Q: The target is a bacterial VOC family protein, with this sequence: MSQIELIFDHVGVPTDEKQPSEDWVEATRVWVTNPRDHKYHIEYLRFEPDTPCRWEVVNLPHVAYRVKAEDFPKLIEGVEILIEPFDVDDNLSIAYVKKDGMPVEYMVFKDPNVWFGKETEA

The starting design is a 90-residue minibinder: SEEEREELEQELIEIIAEIFILFYKAKNVAAQVNNPELQELVEEGKERLREIVERGEEGETSEELYEEMKDFADFLAELLEALEEAKAQQ

The two are predicted to dock like this:
């Protein structure tokens, strides 16, 4: 159990500014950028005012890791959950937890080279 | 070499994530501490972070930038320690 592989994916930074290329996540009511398009792998997140997300998710940056699907339940068990696991689309499932006061995102991709239906990092 | 550039890019990605975590931890603690000098240092850190992010948006990948980021992470770690000590004295 101590050997769960975490592969760094991005740092997410909340913003109020509309970005040039954004994708919509209905469940969390947020516009997100593709971090693979940023040299430093920064994801900008622009939350709508009616987002159901907790203050920590809306107001703090987060670190996101790609993980194996089999490890997902282990990573979220016994920790403070900020966003329960859900499917963003047919390719991506995520959850957010709180660790040391900061949001951490775990991402399960079927194909990590696809972002909201677009090929990337190929 | 191309391999050295790719390694530098990965190092930049990893250290910017560390910088964000350190900065926001420092900001959170500073909000709990009545210490104007330390709060001023957090504001300086905020401006420096903004400048580094802008350089990334412009696509900069350089050893000079990496060294600047390492120095900044060290500054933030020291600032966080000072903030936690000040909080503990309250």
């Amino acid at each position: 159990m101590s050997q769960i592989e975490l592969i760094f994916d991005h740092v997410g930074v909340p913003t109020d500014e509309k970005q040039p290329s954004e994708d919509w996540v209905e469940a969390t009511r947020v516009w997100v950028t593709n971090p693979r398009d940023h040299k430093y792998h920064i994801e900008y997140l622009r939350f709508e005012p009616d987002t159901p997300c907790r203050w920590e998710v809306v107001n703090l940056p987060h670190v996101a890791y790609r993980v194996k699907a089999e490890d997902f339940p282990k990573l979220i068990e016994g920790v403070e959950i900020l966003i329960e696991p859900f499917d963003v689309d047919d390719n991506l499932s995520i959850a957010y937890v709180k660790k040391d006061g900061m949001p951490v995102e775990y991402m399960v991709f079927k194909d990590p080279n696809v972002w909201f239906g677009k090929e990337t990092e190929a | 070499s191309e391999e050295e550039r790719e390694e530098l890019e990965q190092e930049l990605i990893e250290i910017i994530a560390e910088i964000f975590i350190l900065f926001y931890k420092a900001k959170n603690v500073a909000a709990q501490v009545n210490n104007p000098e330390l709060q001023e240092l957090v504001e300086e850190g905020k401006e420096r972070l903004r400048e580094i992010v802008e350089r990334g948006e412009e696509g900069e990948t350089s050893e000079e930038l990496y060294e600047e980021m390492k120095d900044f992470a060290d500054f933030l770690a020291e600032l966080l320690e000072a903030l936690e000590e000040a909080k503990a004295q309250q």

How does it sit on the target?

A: The structures and binding outcomes here all come from computation, not measurement. The binder's first helix supplies most of the interface. Its I13 and A17 rest against target F8, while its F20 meets target V11, V13 and I42. Further along, binder I21, Y24 and K25 cover a patch formed by target P61, V63 and M102.

The binder also surrounds a target loop running from H38 to H41. Binder L12, I13, I16 and M69 gather around target Y40, and binder E9 forms a salt bridge with target K39.

Q: The first round replaces E with F at binder position 57. Keep or toss, binding-wise?

A: Toss; predicted binding worsens sharply. Binder E57, in the second helix, lies against target H38 and hydrogen-bonds to target Y44. Phenylalanine cannot make that bond and adds a bulky nonpolar ring, which may suit this polar spot poorly. The variant has no reliable pose, so its contacts are unknown.

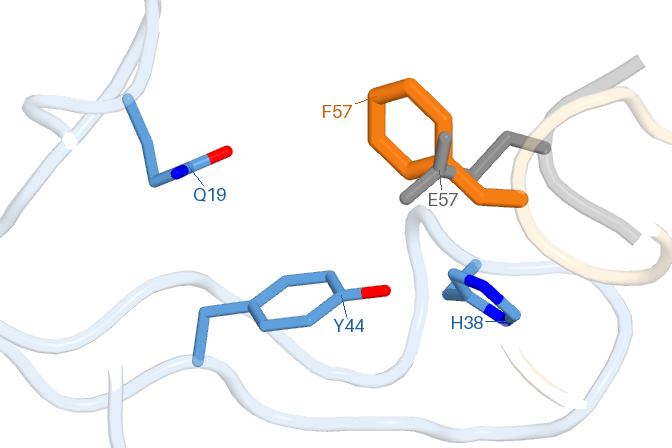
E to F at position 57 beside target Q19, H38 and Y44, with the old side chain gray, the new one orange and target residues blue. Dashes in these pictures mark polar contacts in a single prediction; the text goes by what most predictions agree on, which may be fewer bonds.

Q: What about A to L at position 17? Worth it?

A: Probably not; binding is predicted to fall steeply. Binder A17 sets its methyl group against the ring of target F8, and with leucine the binder cannot be placed with confidence. A likely reading is that the first helix lies too close to the target here to admit a larger side chain.

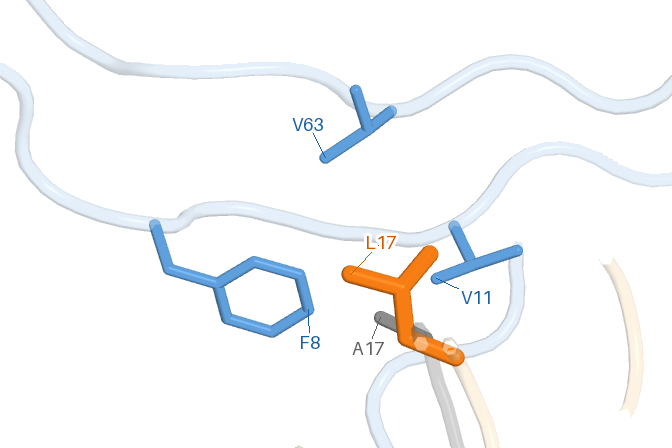
A to L at position 17, with target F8, V11 and V63.

Q: Evaluate these together: I to L at position 16, K to R at 25, E to R at 60 and L to V at 65. Better binder, worse binder, or equivalent?

A: A worse binder, by prediction. Beforehand, binder I16 rests on target Y40, binder E60 makes a backbone hydrogen bond to it, and binder L65 grazes it. Binder K25 lies against target M102. The variant's placement is uncertain. Disturbing the surroundings of target Y40 may be the cost, but no single replacement can be blamed.

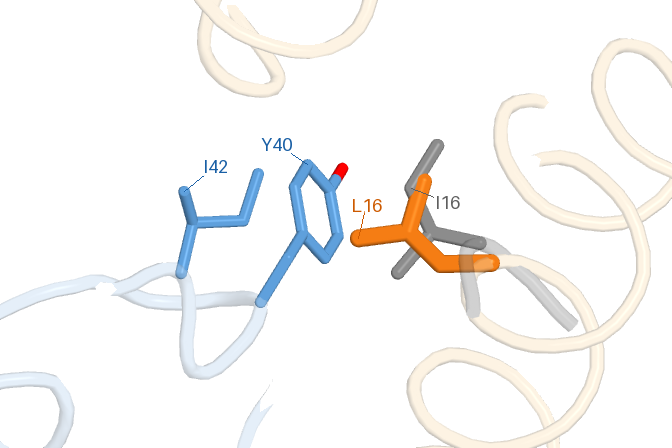
I to L at position 16, with target Y40 and I42.

Q: G to N at position 56: keep or toss?

A: Toss; binding is expected to weaken. Binder G56, in the second helix, just brushes target H38, K39 and Y40. No dependable pose emerges with asparagine. Glycine has no side chain and allows unusual backbone angles, and either property could help it fit beside the target loop.

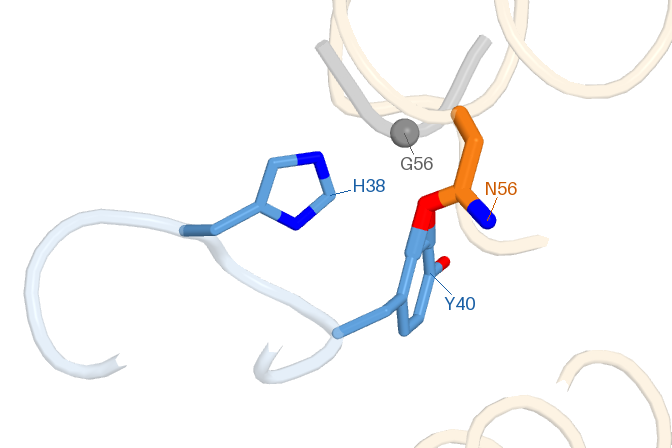
G to N at position 56, with target H38 and Y40.

Q: Is E to V at position 57 worth making?

A: Probably not; predicted binding falls, and the binder's position becomes unclear. Valine is much smaller than phenylalanine, but it too lacks the polar tip that glutamate offers target H38 and Y44. This suggests that bulk alone is not the trouble. The starting design remains the best design so far.

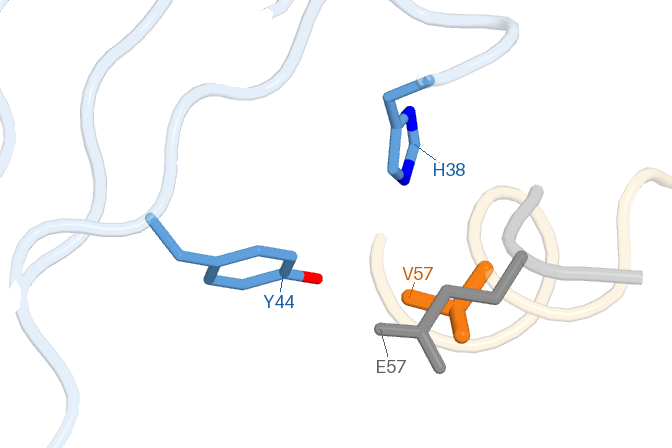
E to V at position 57, with target H38 and Y44.

Q: Evaluate T to V at position 61: better, worse, or equivalent?

A: A far better binder in the prediction, so V61 is carried forward. In the loop between the binder's second and third helices, threonine hardly reaches target K39, whereas valine settles against it. Trading a hydroxyl for a methyl plausibly suits the long hydrocarbon stem of lysine. Elsewhere, binder A17 gains contact with target V11, while binder E57 loses its hydrogen bond to target Y44, so that particular bond seems dispensable.

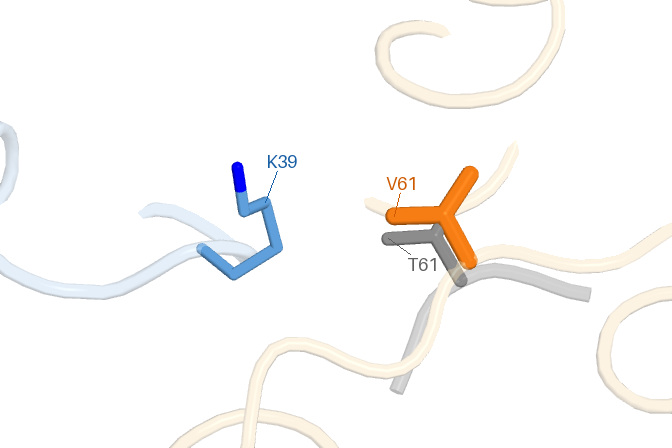
T to V at position 61, with target K39.

Q: R to V at position 55: keep or toss?

A: Toss; computed binding worsens relative to the best design so far. Binder R55 only skims target Y40, and valine makes no lasting target contact. The larger changes are indirect. Binder E9 loses its salt bridge to target K39, and binder E60 and L65 lose their hold on target Y40. Binder E57 gains packing against target H38 and binder G59 a backbone hydrogen bond to target K39, but these apparently do not compensate.

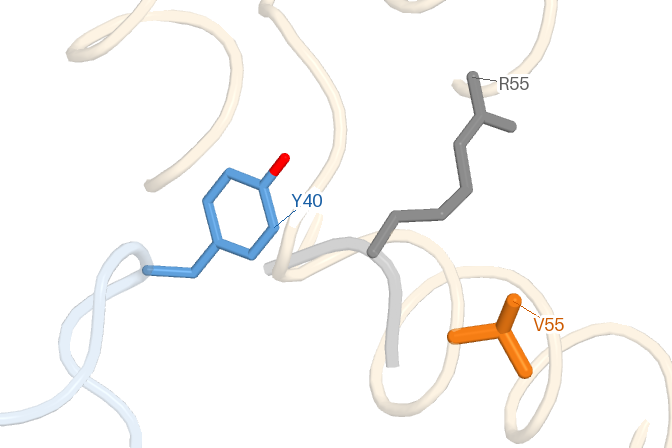
R to V at position 55, with target Y40.

Q: Would F to L at position 20 be worth it?

A: Probably not; a large drop in binding is predicted. Binder F20 spans V11, V13 and I42 on the target's strands. Leucine keeps the valines but no longer reaches target I42. Binder V53 also comes away from that residue, and binder L65 from target Y40. This hydrophobic patch seems to need the breadth of the aromatic ring.

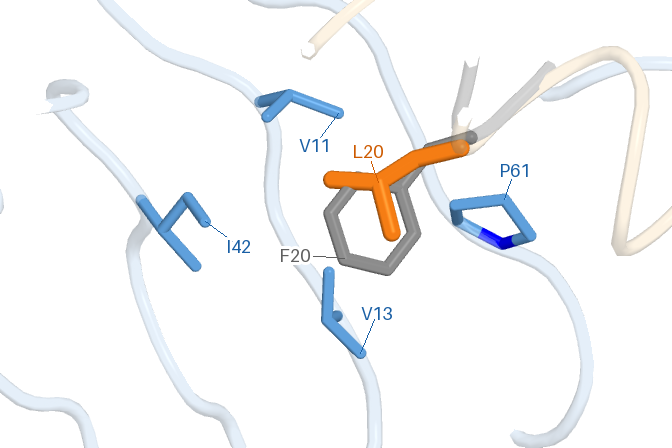
F to L at position 20, with target V11, V13, I42 and P61.

Q: How does E to Q at position 57 come out: better, worse, or equivalent?

A: Better in predicted binding, and Q57 joins V61 in the best design so far. Going into this round, binder E57 only grazes target H38 and Y44. Glutamine lies against target H38 and forms a backbone hydrogen bond with it. Binder V53 gains a backbone bond to the same histidine, and binder I16 reaches target I42, though binder M69 leaves target Y40. Unlike phenylalanine or valine, glutamine preserves the length and polarity of glutamate, which may be why it fits.

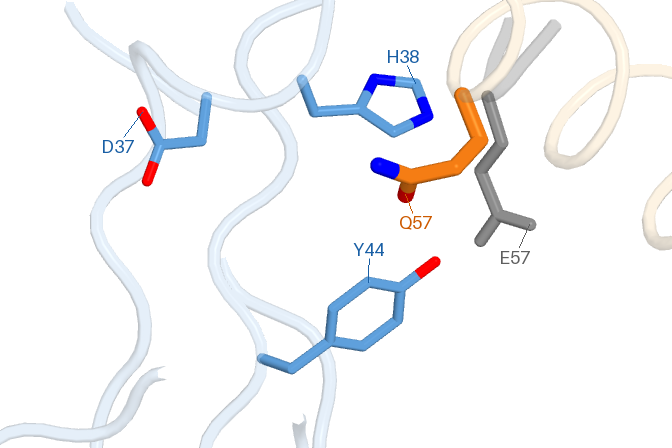
E to Q at position 57, with target D37, H38 and Y44.

Q: I to M at position 52: keep or toss?

A: Toss; modelled binding is much worse. Both side chains make only glancing contact with target Y40, so the direct contacts do not explain it. Nearby, binder V53 and Q57 lose their backbone bonds to target H38, and binder I16 parts from target I42. Binder Q57 finds another hydrogen bond to target H38, and binder M69 returns to target Y40. Flexible methionine may alter how the second helix is seated.

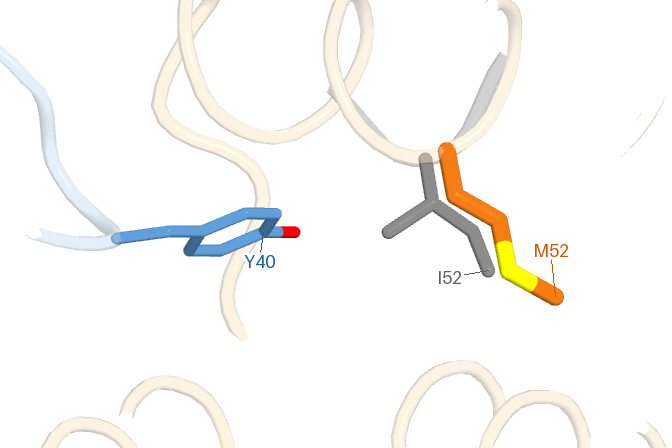
I to M at position 52, with target Y40.

Q: And I to V at position 21, is that worthwhile?

A: Not for binding; little change is expected, and I21 stays. Isoleucine here touches target V63 and M102, while the shorter valine keeps only M102. The contact with target V63 therefore appears to contribute little.

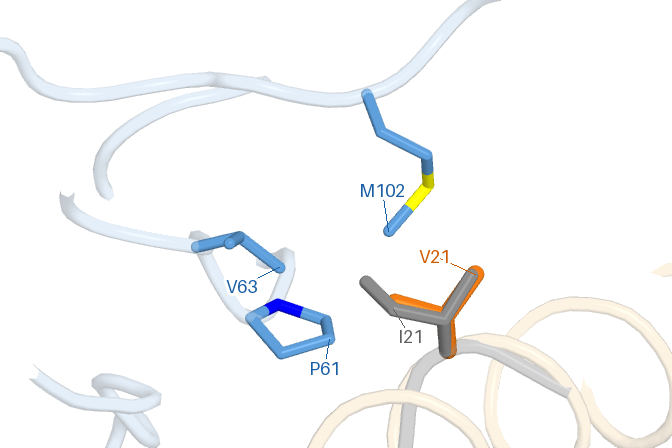
I to V at position 21, with target P61, V63 and M102.

Q: Evaluate Q to R at position 10, I to M at 16, V to L at 53 and V to A at 61, all in one round. Better, worse, or equivalent?

A: A much worse binder is predicted. Position 10 loses its faint contact with target F8, and methionine at 16 keeps target Y40 but loses I42. Leucine at 53 gives up both target H38 and I42, and alanine at 61 no longer reaches target K39.

The salt bridge from binder E9 and the contact between binder I13 and target F8 also go. New hydrogen bonds to target H38 and K39 do not rescue the design, nor does separating the like charges of binder R5 and target K39. Losing V61 plausibly matters, given its earlier benefit, but this round cannot apportion the blame.

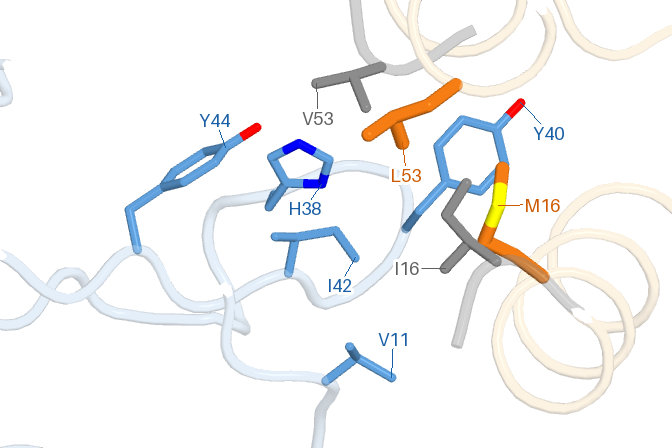
V to L at position 53 and I to M at position 16, with target V11, H38, Y40, I42 and Y44.

Q: I to P at position 13, E to V at 18, N to L at 28 and Q to E at 57: keep or toss?

A: Keep; predicted binding improves, and the whole set is carried forward. Proline at 13 touches target F8, Y40 and H41, just as isoleucine does, although proline often disrupts helices. Position 18 has no stable target contact either way. Leucine at 28 adds a hydrophobic contact with target L60, where asparagine has no steady partner. Glutamate at 57 trades glutamine's packing and backbone bond at target H38 for hydrogen bonds to target H38 and Y44.

Meanwhile, binder M69 regains target Y40, binder I16 and V53 draw back from target I42, and V53 loses its backbone bond to target H38. The new leucine contact is a tempting explanation, but the gain can only be assigned to the combination.

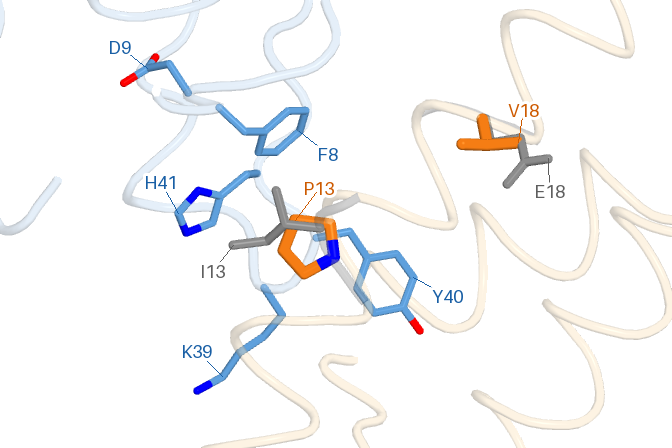
I to P at position 13 and E to V at position 18, with target F8, D9, K39, Y40 and H41.

Q: Is I to A at position 16 worth it?

A: Probably not; binding is predicted to decline. Binder I16 now lightly touches target V11, Y40 and I42. Alanine retains only a slight contact with target Y40, and binder M69 loses its packing against that ring. Isoleucine may fill space that helps support its neighbours.

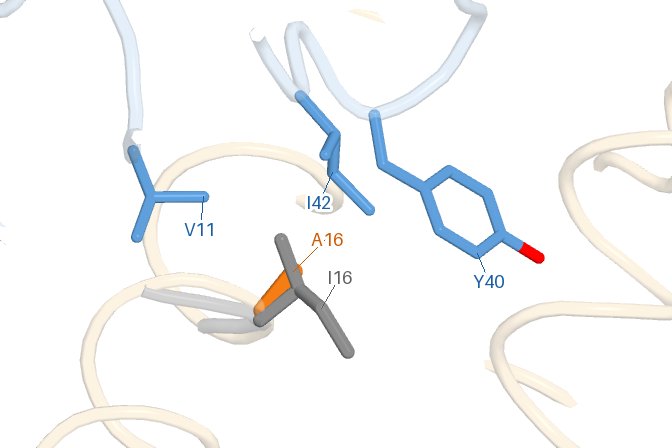
I to A at position 16, with target V11, Y40 and I42.

Q: Evaluate E to W at position 14, F to V at 20, K to Y at 25 and M to N at 69. Better, worse, or equivalent?

A: Far worse in predicted binding, with no trustworthy pose. Each replaced residue has a role in the best design so far. Binder E14 leans on target F8, and binder F20 covers target V11, V13 and P61. Binder K25 pairs its charge with target D100 while lying along target M102, and binder M69 meets target Y40. Shrinking F20 is a reasonable suspect after the leucine result, but any of the others could contribute.

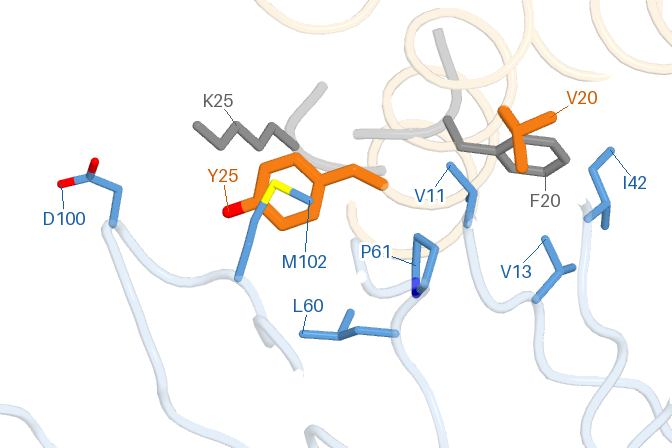
F to V at position 20 and K to Y at position 25, with target V11, V13, I42, L60, P61, D100 and M102.

Q: I to Y at position 16: keep or toss?

A: Toss; computed binding worsens greatly. Tyrosine presses against target Y40 and I42, which isoleucine only brushes, and binder E57 gains packing against target Y44. However, binder G56 loses its backbone hydrogen bond to target Y40, and binder V61 comes off target K39. The larger ring may wedge the binder away from the target loop, gaining local contact at the expense of overall fit.

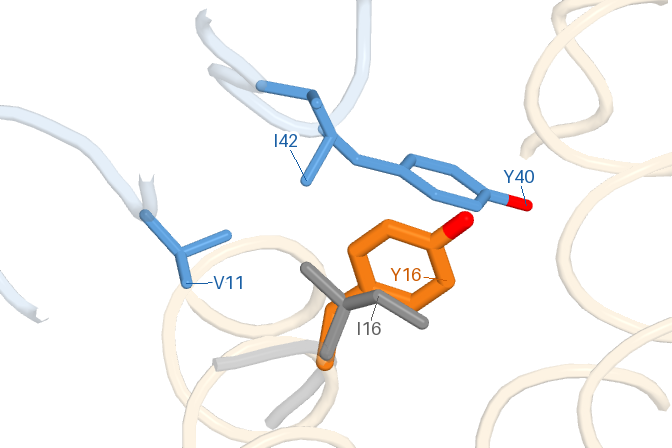
I to Y at position 16, with target V11, Y40 and I42.

Q: What about I to R at position 16? Worth it?

A: Probably not; binding is expected to fall a long way. The variant cannot be positioned reliably, so the reason is an inference: arginine would bring a long, charged side chain into the largely nonpolar space that isoleucine occupies beside target V11, Y40 and I42.

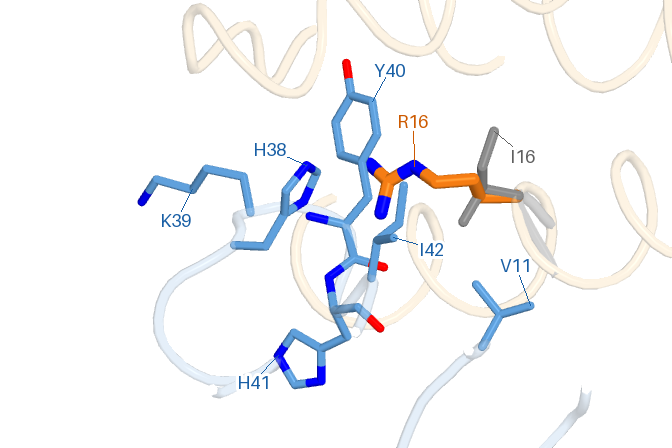
I to R at position 16, with the variant laid onto the earlier design's pose beside target V11, H38, K39, Y40, H41 and I42.

Q: Which design is best overall?

A: The one with P13, V18, L28 and V61, and with position 57 back at its original E. It is predicted to bind far better than the start, with a confidently modelled interface. Its sequence is: SEEEREELEQELPEIIAVIFILFYKAKLVAAQVNNPELQELVEEGKERLREIVERGEEGEVSEELYEEMKDFADFLAELLEALEEAKAQQ

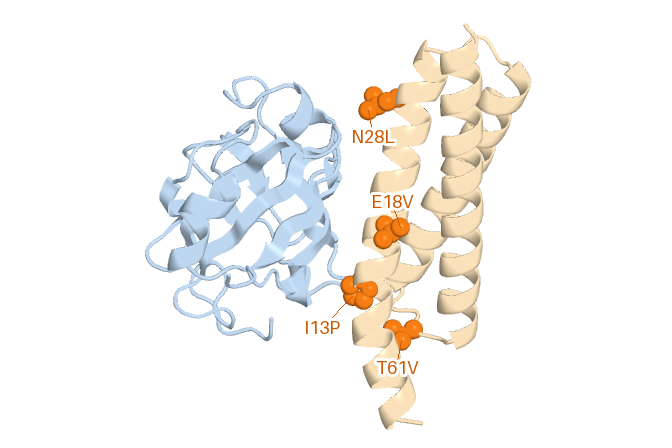
The whole final complex, with the target pale blue, the binder pale orange and the side chains that differ from the start as orange spheres.

Q: What does this target want from a binder?

A: The predictions favor a closely fitted hydrophobic face on the first helix. That means small A17 against target F8 and V11, broad aromatic F20 over target V11 and V13, and medium-sized I16 near target Y40. Position 21 accepts isoleucine or valine. In the best design, binder Y24, K25 and L28 extend this face toward target P61, D100, M102 and L60, though their separate contributions are untested.

Around the target loop, the predictions favor binder V61 against target K39, glycine at 56, and polar glutamate or glutamine at 57 beside target H38. The best design also keeps the salt bridge from binder E9 to target K39 and surrounds target Y40 with binder L12, P13, L65 and M69.

They argue against enlarging binder A17, shrinking F20, making position 57 nonpolar, or putting a tiny, aromatic or charged side chain at 16. They also favor retaining binder I52 and R55, which make little contact themselves but appear to help the binder sit around the target loop.